# Replacements in a minibinder against a bacterial four helix bundle protein

The target was a bacterial four helix bundle protein.

Target sequence: MADGNNIVKEKAEKFAIRIVKCSRFIRETKREYSLADQLLRCGTSIGANLYEAEFAQSKADFISKMSIALKEASETKYWLWLLHSTDILEDKIYYSMNTDLKNIISLLVSILRSLKGVDSKK

Starting binder sequence: SFSDKQFEELQTVNDDFAEQVKKLKDAGATQAELDAFLENYVEQVKANYNFDDEQIRLTIEILRYLKIFA

A model of the two together, with the target as the first chain:
Amino acid sequence: MADGNNIVKEKAEKFAIRIVKCSRFIRETKREYSLADQLLRCGTSIGANLYEAEFAQSKADFISKMSIALKEASETKYWLWLLHSTDILEDKIYYSMNTDLKNIISLLVSILRSLKGVDSKK
Amino acid sequence: SFSDKQFEELQTVNDDFAEQVKKLKDAGATQAELDAFLENYVEQVKANYNFDDEQIRLTIEILRYLKIFA
């Protein structure tokens, strides 16, 4: 169907916008620049790799791009945890962003597991 | 958003769908047959799981990827 709907990509886009705003808050309000840069890089890379996966030319290319997105999401989870554990991010923002990120991770894991599982049964 | 239980259900759906698509492709299924299989499978998901409209749309997007790449 040509409705143009890609919900996984849309979730990553919305999350990337939140990451940009969060990174700006951390820099401007908490004066933490290094961790904000780490969060920004990996948090926005999730969507960037999903954009590349949309135009994958092969199964292997698709799996590669989705795997990179998952690795970036896992790193983003670490930086959010660290920012929260050091009292830079307050509970409300951390748990909200972590919930969004967990949803994205679960979707990526589900897709990759199924694609790789089919291959191992050949 | 999916609950923890619903994520497990989604994984079961994705694994089963991918396996069946692979079997259909190995048996020489046409693109039209794969498209019809997806449409019928989605109706089974709606009938068997308590997913809301957003969750169903998300499931459909995932199954489309699996139809292509499985």

All structures and binding changes reflect a model's predictions of each variant's interface, and none was measured.

## Step 1: F69V

With the starting design as the baseline, F69V lowered predicted affinity. F69, at the end of binder helix 3, had rested against target S58, K59, F62 and L115. The valine variant could not be placed reliably on the target, suggesting that a short side chain covered this patch poorly. The starting sequence remained the working design.

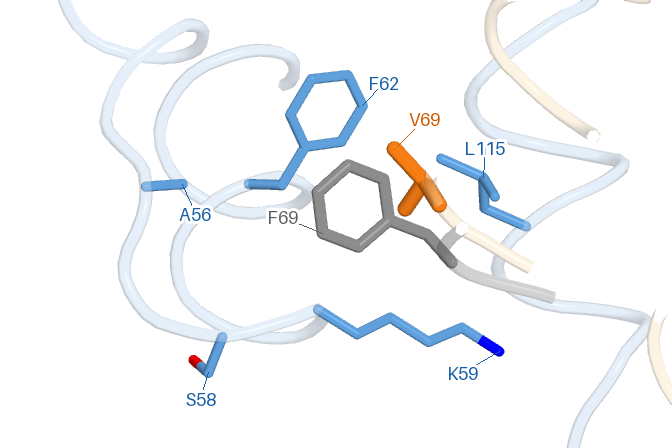
F69V beside target S58, K59, F62 and L115, with the old side chain in gray, the new in orange and target residues in blue. These views use one predicted model apiece and draw its polar contacts as dashes; the text follows the consensus of the predictions, so the two can differ.

## Step 2: E61S

With E61S, predicted affinity rose sharply. In helix 3, glutamate had lain against target N5 and N6, whereas serine hydrogen-bonded to the backbone of target N5 and I7. Binder Y65 gained contacts with target V8 and I111, and binder F69 exchanged target K59 for A56. The small polar residue probably let the helix sit closer, outweighing a lost salt bridge between binder E54 and target K11. E61S was carried forward.

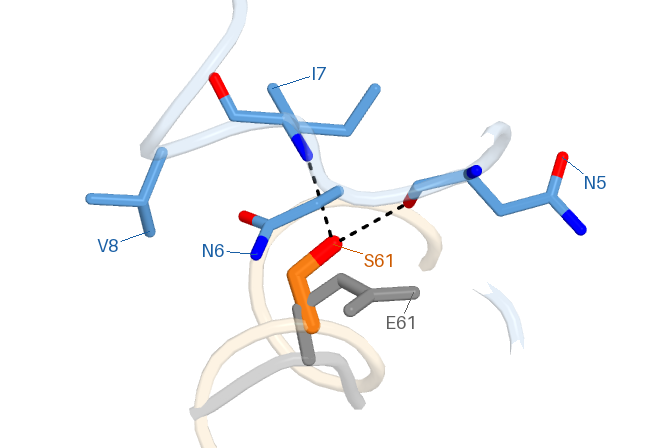
E61S beside target N5, N6, I7 and V8.

## Step 3: R57Q

By the model's reckoning, the R57Q variant bound about as well as the working design. Both side chains leaned from helix 3 onto target I7, a contact that apparently needed no positive charge. R57 was retained.

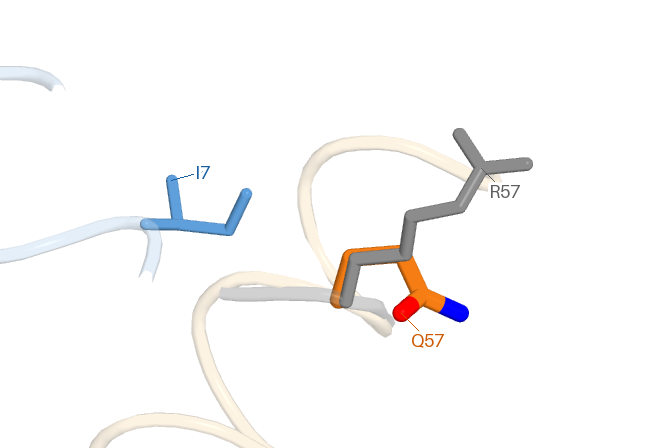
R57Q beside target I7.

## Step 4: S1Y/R57D

Under S1Y/R57D, computed affinity moved steeply downward. The binder's N-terminal serine had only grazed target K11 and N103, while tyrosine lay against target S106 and L107. Aspartate kept the contact with target I7, but binder L58 lost target K11. The effects of the two replacements could not be separated, and neither was kept.

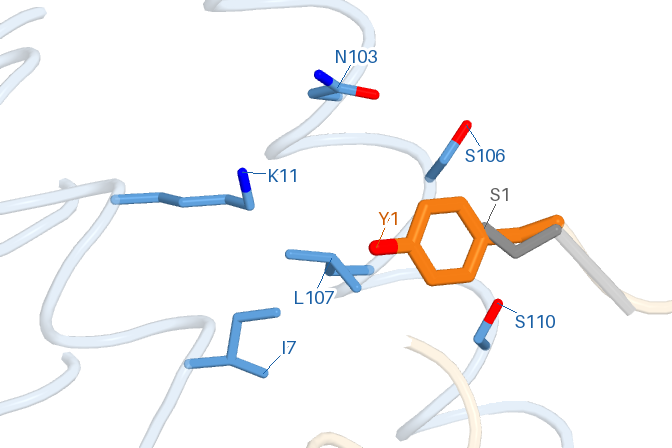
S1Y near target K11, N103, S106 and L107, with the old binder superimposed on the new pose.

## Step 5: F7V/R64Q

When F7V/R64Q was assessed, the binder was predicted to fall far short of the working design. In helix 1, F7 had contacted target S106, and in helix 3, R64 had brushed target N5. Neither new residue held a steady contact. These losses may have outweighed new hydrogen bonds from binder Q11 to target S110 and S114. The pair was discarded.

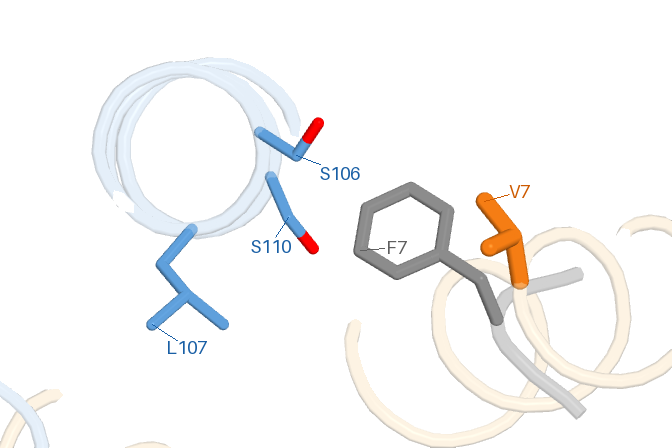
F7V near target S106, L107 and S110.

## Step 6: S1Y/L58M

Relative to the working design, S1Y/L58M greatly lowered predicted affinity. In helix 3, L58 had nestled among target I7, V8, K11 and L107, of which methionine kept only I7 and L107. Tyrosine met target K11, N103 and L107. A second large decline involving S1Y cast suspicion on bulk at the N-terminus, although a poorer fit of methionine was also plausible. Neither was adopted.

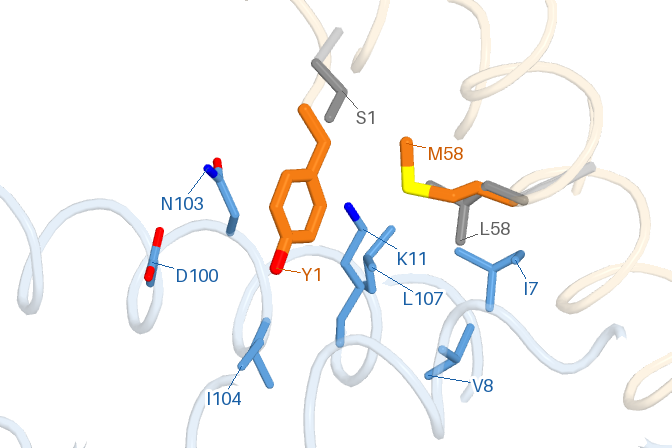
S1Y and L58M among target I7, V8, K11, N103 and L107.

## Step 7: D15E

With D15E, modelled affinity fell. From helix 1, aspartate had formed a salt bridge with target R113 and hydrogen bonds with target S114. Glutamate merely rested against S114. Because the charge was unchanged, the extra methylene probably put the carboxylate out of register with its partners. D15 stayed.

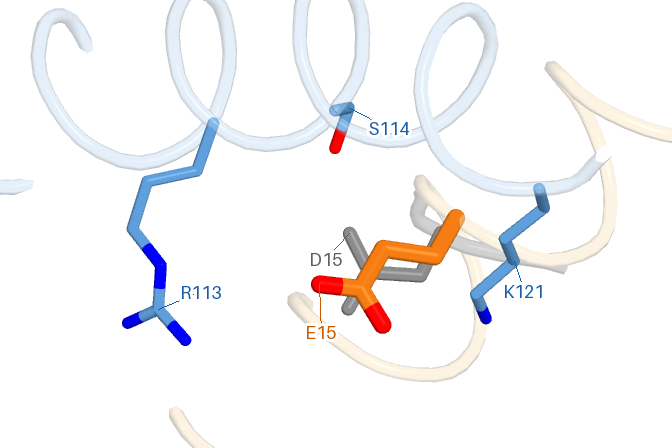
D15E near target R113, S114 and K121.

## Step 8: L58F/F69Y

The model judged the L58F/F69Y variant a much weaker binder than the working design. Phenylalanine at position 58 lost target V8. Tyrosine at position 69 kept target F62 and L115 and gained a backbone hydrogen bond with K59, but lost A56 and S58. Either the bulkier residue at 58 or the added hydroxyl at 69 could have disturbed the fit, and both were set aside.

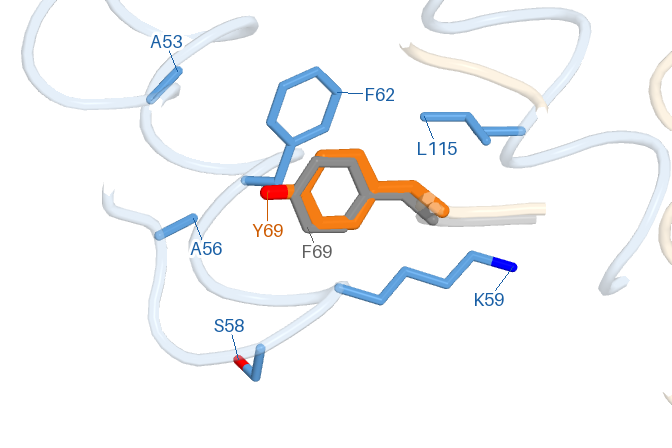
F69Y beside target A56, S58, K59, F62 and L115.

## Step 9: I68R/F69W

Under I68R/F69W, predicted affinity moved upward. Near the end of helix 3, I68 had lacked a steady partner, whereas arginine hydrogen-bonded to the backbone of target E54. Tryptophan preserved the contacts with target A56, S58, F62 and L115 and added K59. The broader ring, the new hydrogen bond or both may have helped, and the pair entered the working design.

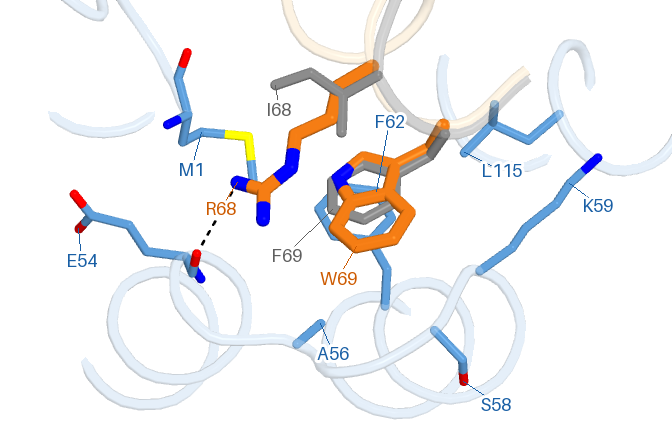
I68R and F69W beside target E54, A56, S58, K59, F62 and L115.

## Step 10: L10D/E19K

On assessment, L10D/E19K underperformed the working design in predicted binding. In helix 1, L10 had lightly touched target L107, and aspartate made no lasting contact. Lysine at position 19 gave up a salt bridge with target K121 and lay against V118 instead. Binder F7 also lost target S106. This step alone could not show which replacement was responsible, and neither was kept.

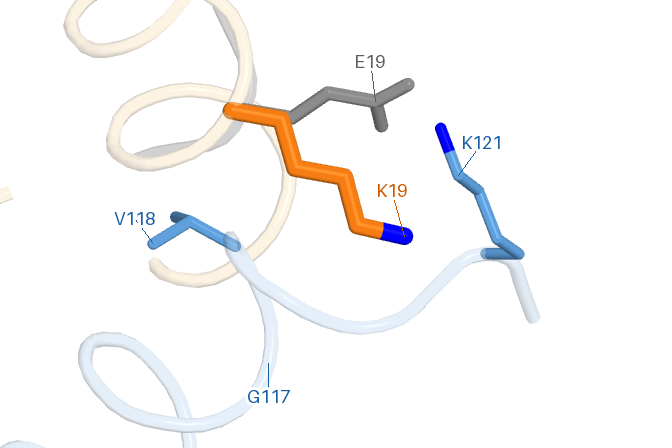
E19K near target G117, V118 and K121.

## Step 11: R68K

R68K kept predicted affinity near the baseline of the working design. Lysine only skimmed target E54, without arginine's hydrogen bond to its backbone. That bond therefore seemed dispensable, pointing tentatively to tryptophan as the larger contributor in step 9. R68 was retained.

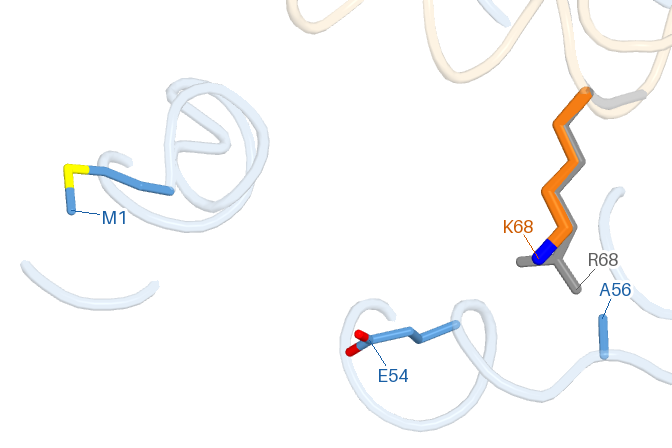
R68K near target M1, E54 and A56.

## Step 12: S61V

With S61V, computed affinity fell sharply. Valine touched target N6 and V8 but lacked the hydroxyl to bond with the backbone of target I7, and binder Y65 lost target V8. Together with step 2, this suggested that the position needed both small size and a hydrogen-bonding group. S61 stayed.

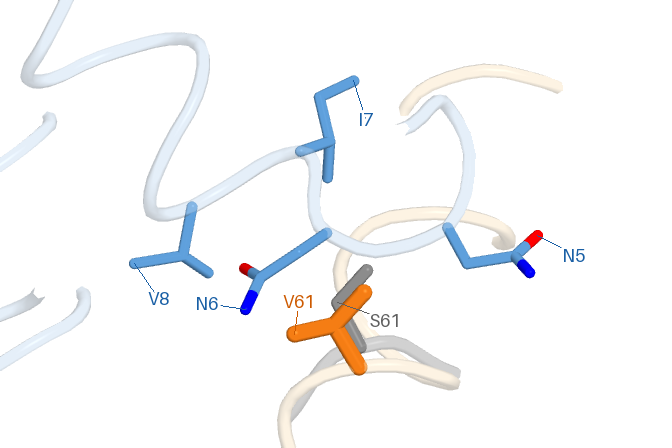
S61V beside target N5, N6, I7 and V8.

## Step 13: E19K

In the model's estimate, E19K alone gave about as good a binder as the working design. The salt bridge with target K121 gave way to glancing contacts with target G117 and V118, at little apparent cost. L10D thus became the likelier cause of the decline in step 10, perhaps by placing a charge near the nonpolar target L107. E19 was retained.

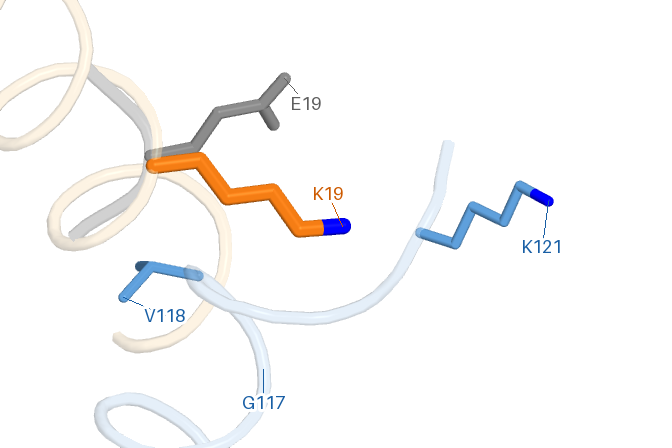
E19K alongside target G117, V118 and K121.

## Step 14: F7M/L58T

Under F7M/L58T, modelled affinity moved upward. Methionine preserved the contact with target S106, and threonine held target I7 and L107 while releasing K11. Elsewhere, binder E54 formed a salt bridge with target K11, binder F2 reached target L107, and binder Q11 hydrogen-bonded to target S114. Slimmer side chains may have let their neighbours settle, although both polar contacts had also appeared in lower-ranked variants. The replacements were carried forward together, with neither tested alone.

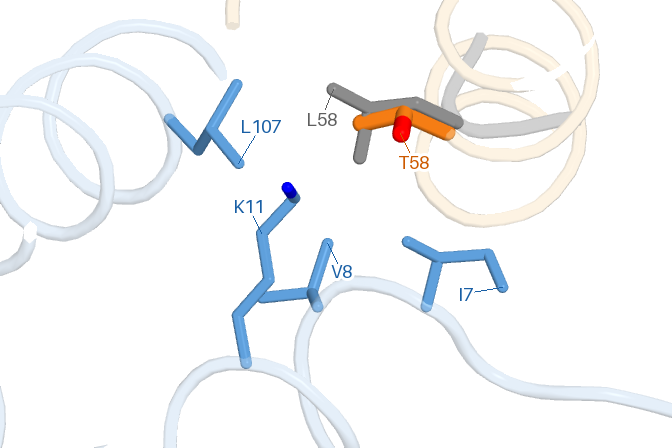
L58T among target I7, V8, K11 and L107.

## Step 15: E39K/W69S

Once assessed, E39K/W69S was predicted to perform far below the working design. In helix 2, E39 had touched target M1, while W69 had covered the patch around target F62 and L115. Neither new residue kept a stable contact, and binder F2, M7 and T58 also lost contacts. Removal of the ring was the likelier cause given step 1, though E39K could have contributed. The pair was dropped.

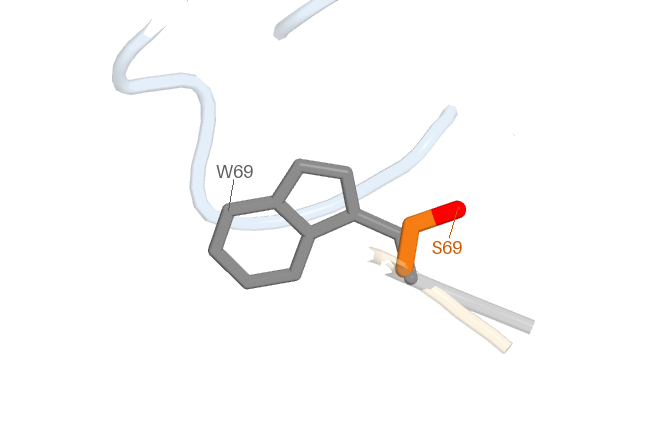
W69S, with the old binder superimposed on the new pose and no target residue near enough to be drawn.

## Step 16: I62R/L66V

Against the working design, I62R/L66V greatly lowered predicted affinity. In helix 3, I62 had sat against target I111, and L66 against target S114 and L115. The variant yielded no dependable bound structure, so its contacts were unknown. A charge facing nonpolar surface and a shortened side chain were both plausible causes. Neither replacement was adopted.

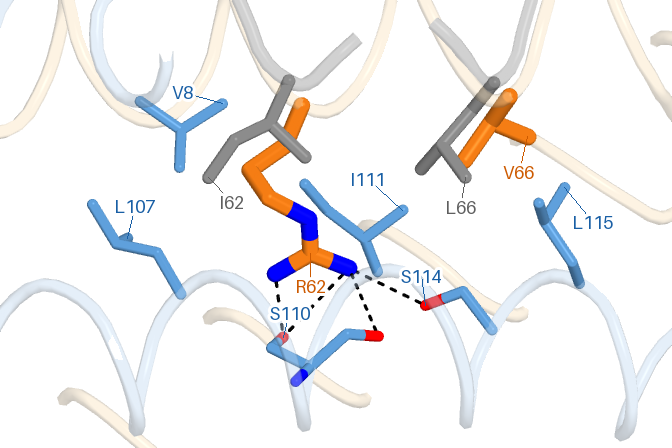
I62R and L66V near target L107, I111, S114 and L115.

## F7M/L58T/E61S/I68R/F69W

The working design from step 14 ranked highest overall, with a confidently modelled interface and predicted binding far above that of the start.

Final binder sequence: SFSDKQMEELQTVNDDFAEQVKKLKDAGATQAELDAFLENYVEQVKANYNFDDEQIRTTISILRYLKRWA

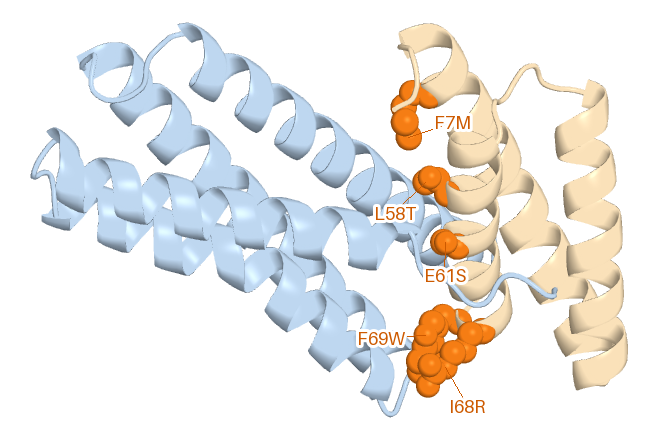
The final complex, with the target in pale blue, the binder in pale orange and side chains that differ from the start as orange spheres.

The predictions favored an interface carried largely by binder helix 3. They preferred a small hydrogen-bonding serine at position 61, against the target backbone around I7, and a large aromatic residue at 69, over target F62 and L115. Between them, binder I62, Y65 and L66 covered nonpolar target residues including V8, I111 and L115. Position 58 accommodated leucine or threonine, whereas methionine and phenylalanine appeared only in unfavorable pairs.

On binder helix 1, the predictions favored aspartate over glutamate at position 15, facing target R113 and S114, and a side chain at 7 long enough to reach target S106. Binder positions 19, 57 and 68 tolerated the single replacements tried. The clearest things to avoid were glutamate or valine at 61 and a small residue at 69. Less direct evidence, from paired replacements, also weighed against tyrosine at 1, a charge at 10 or 62, and a shorter side chain at 66.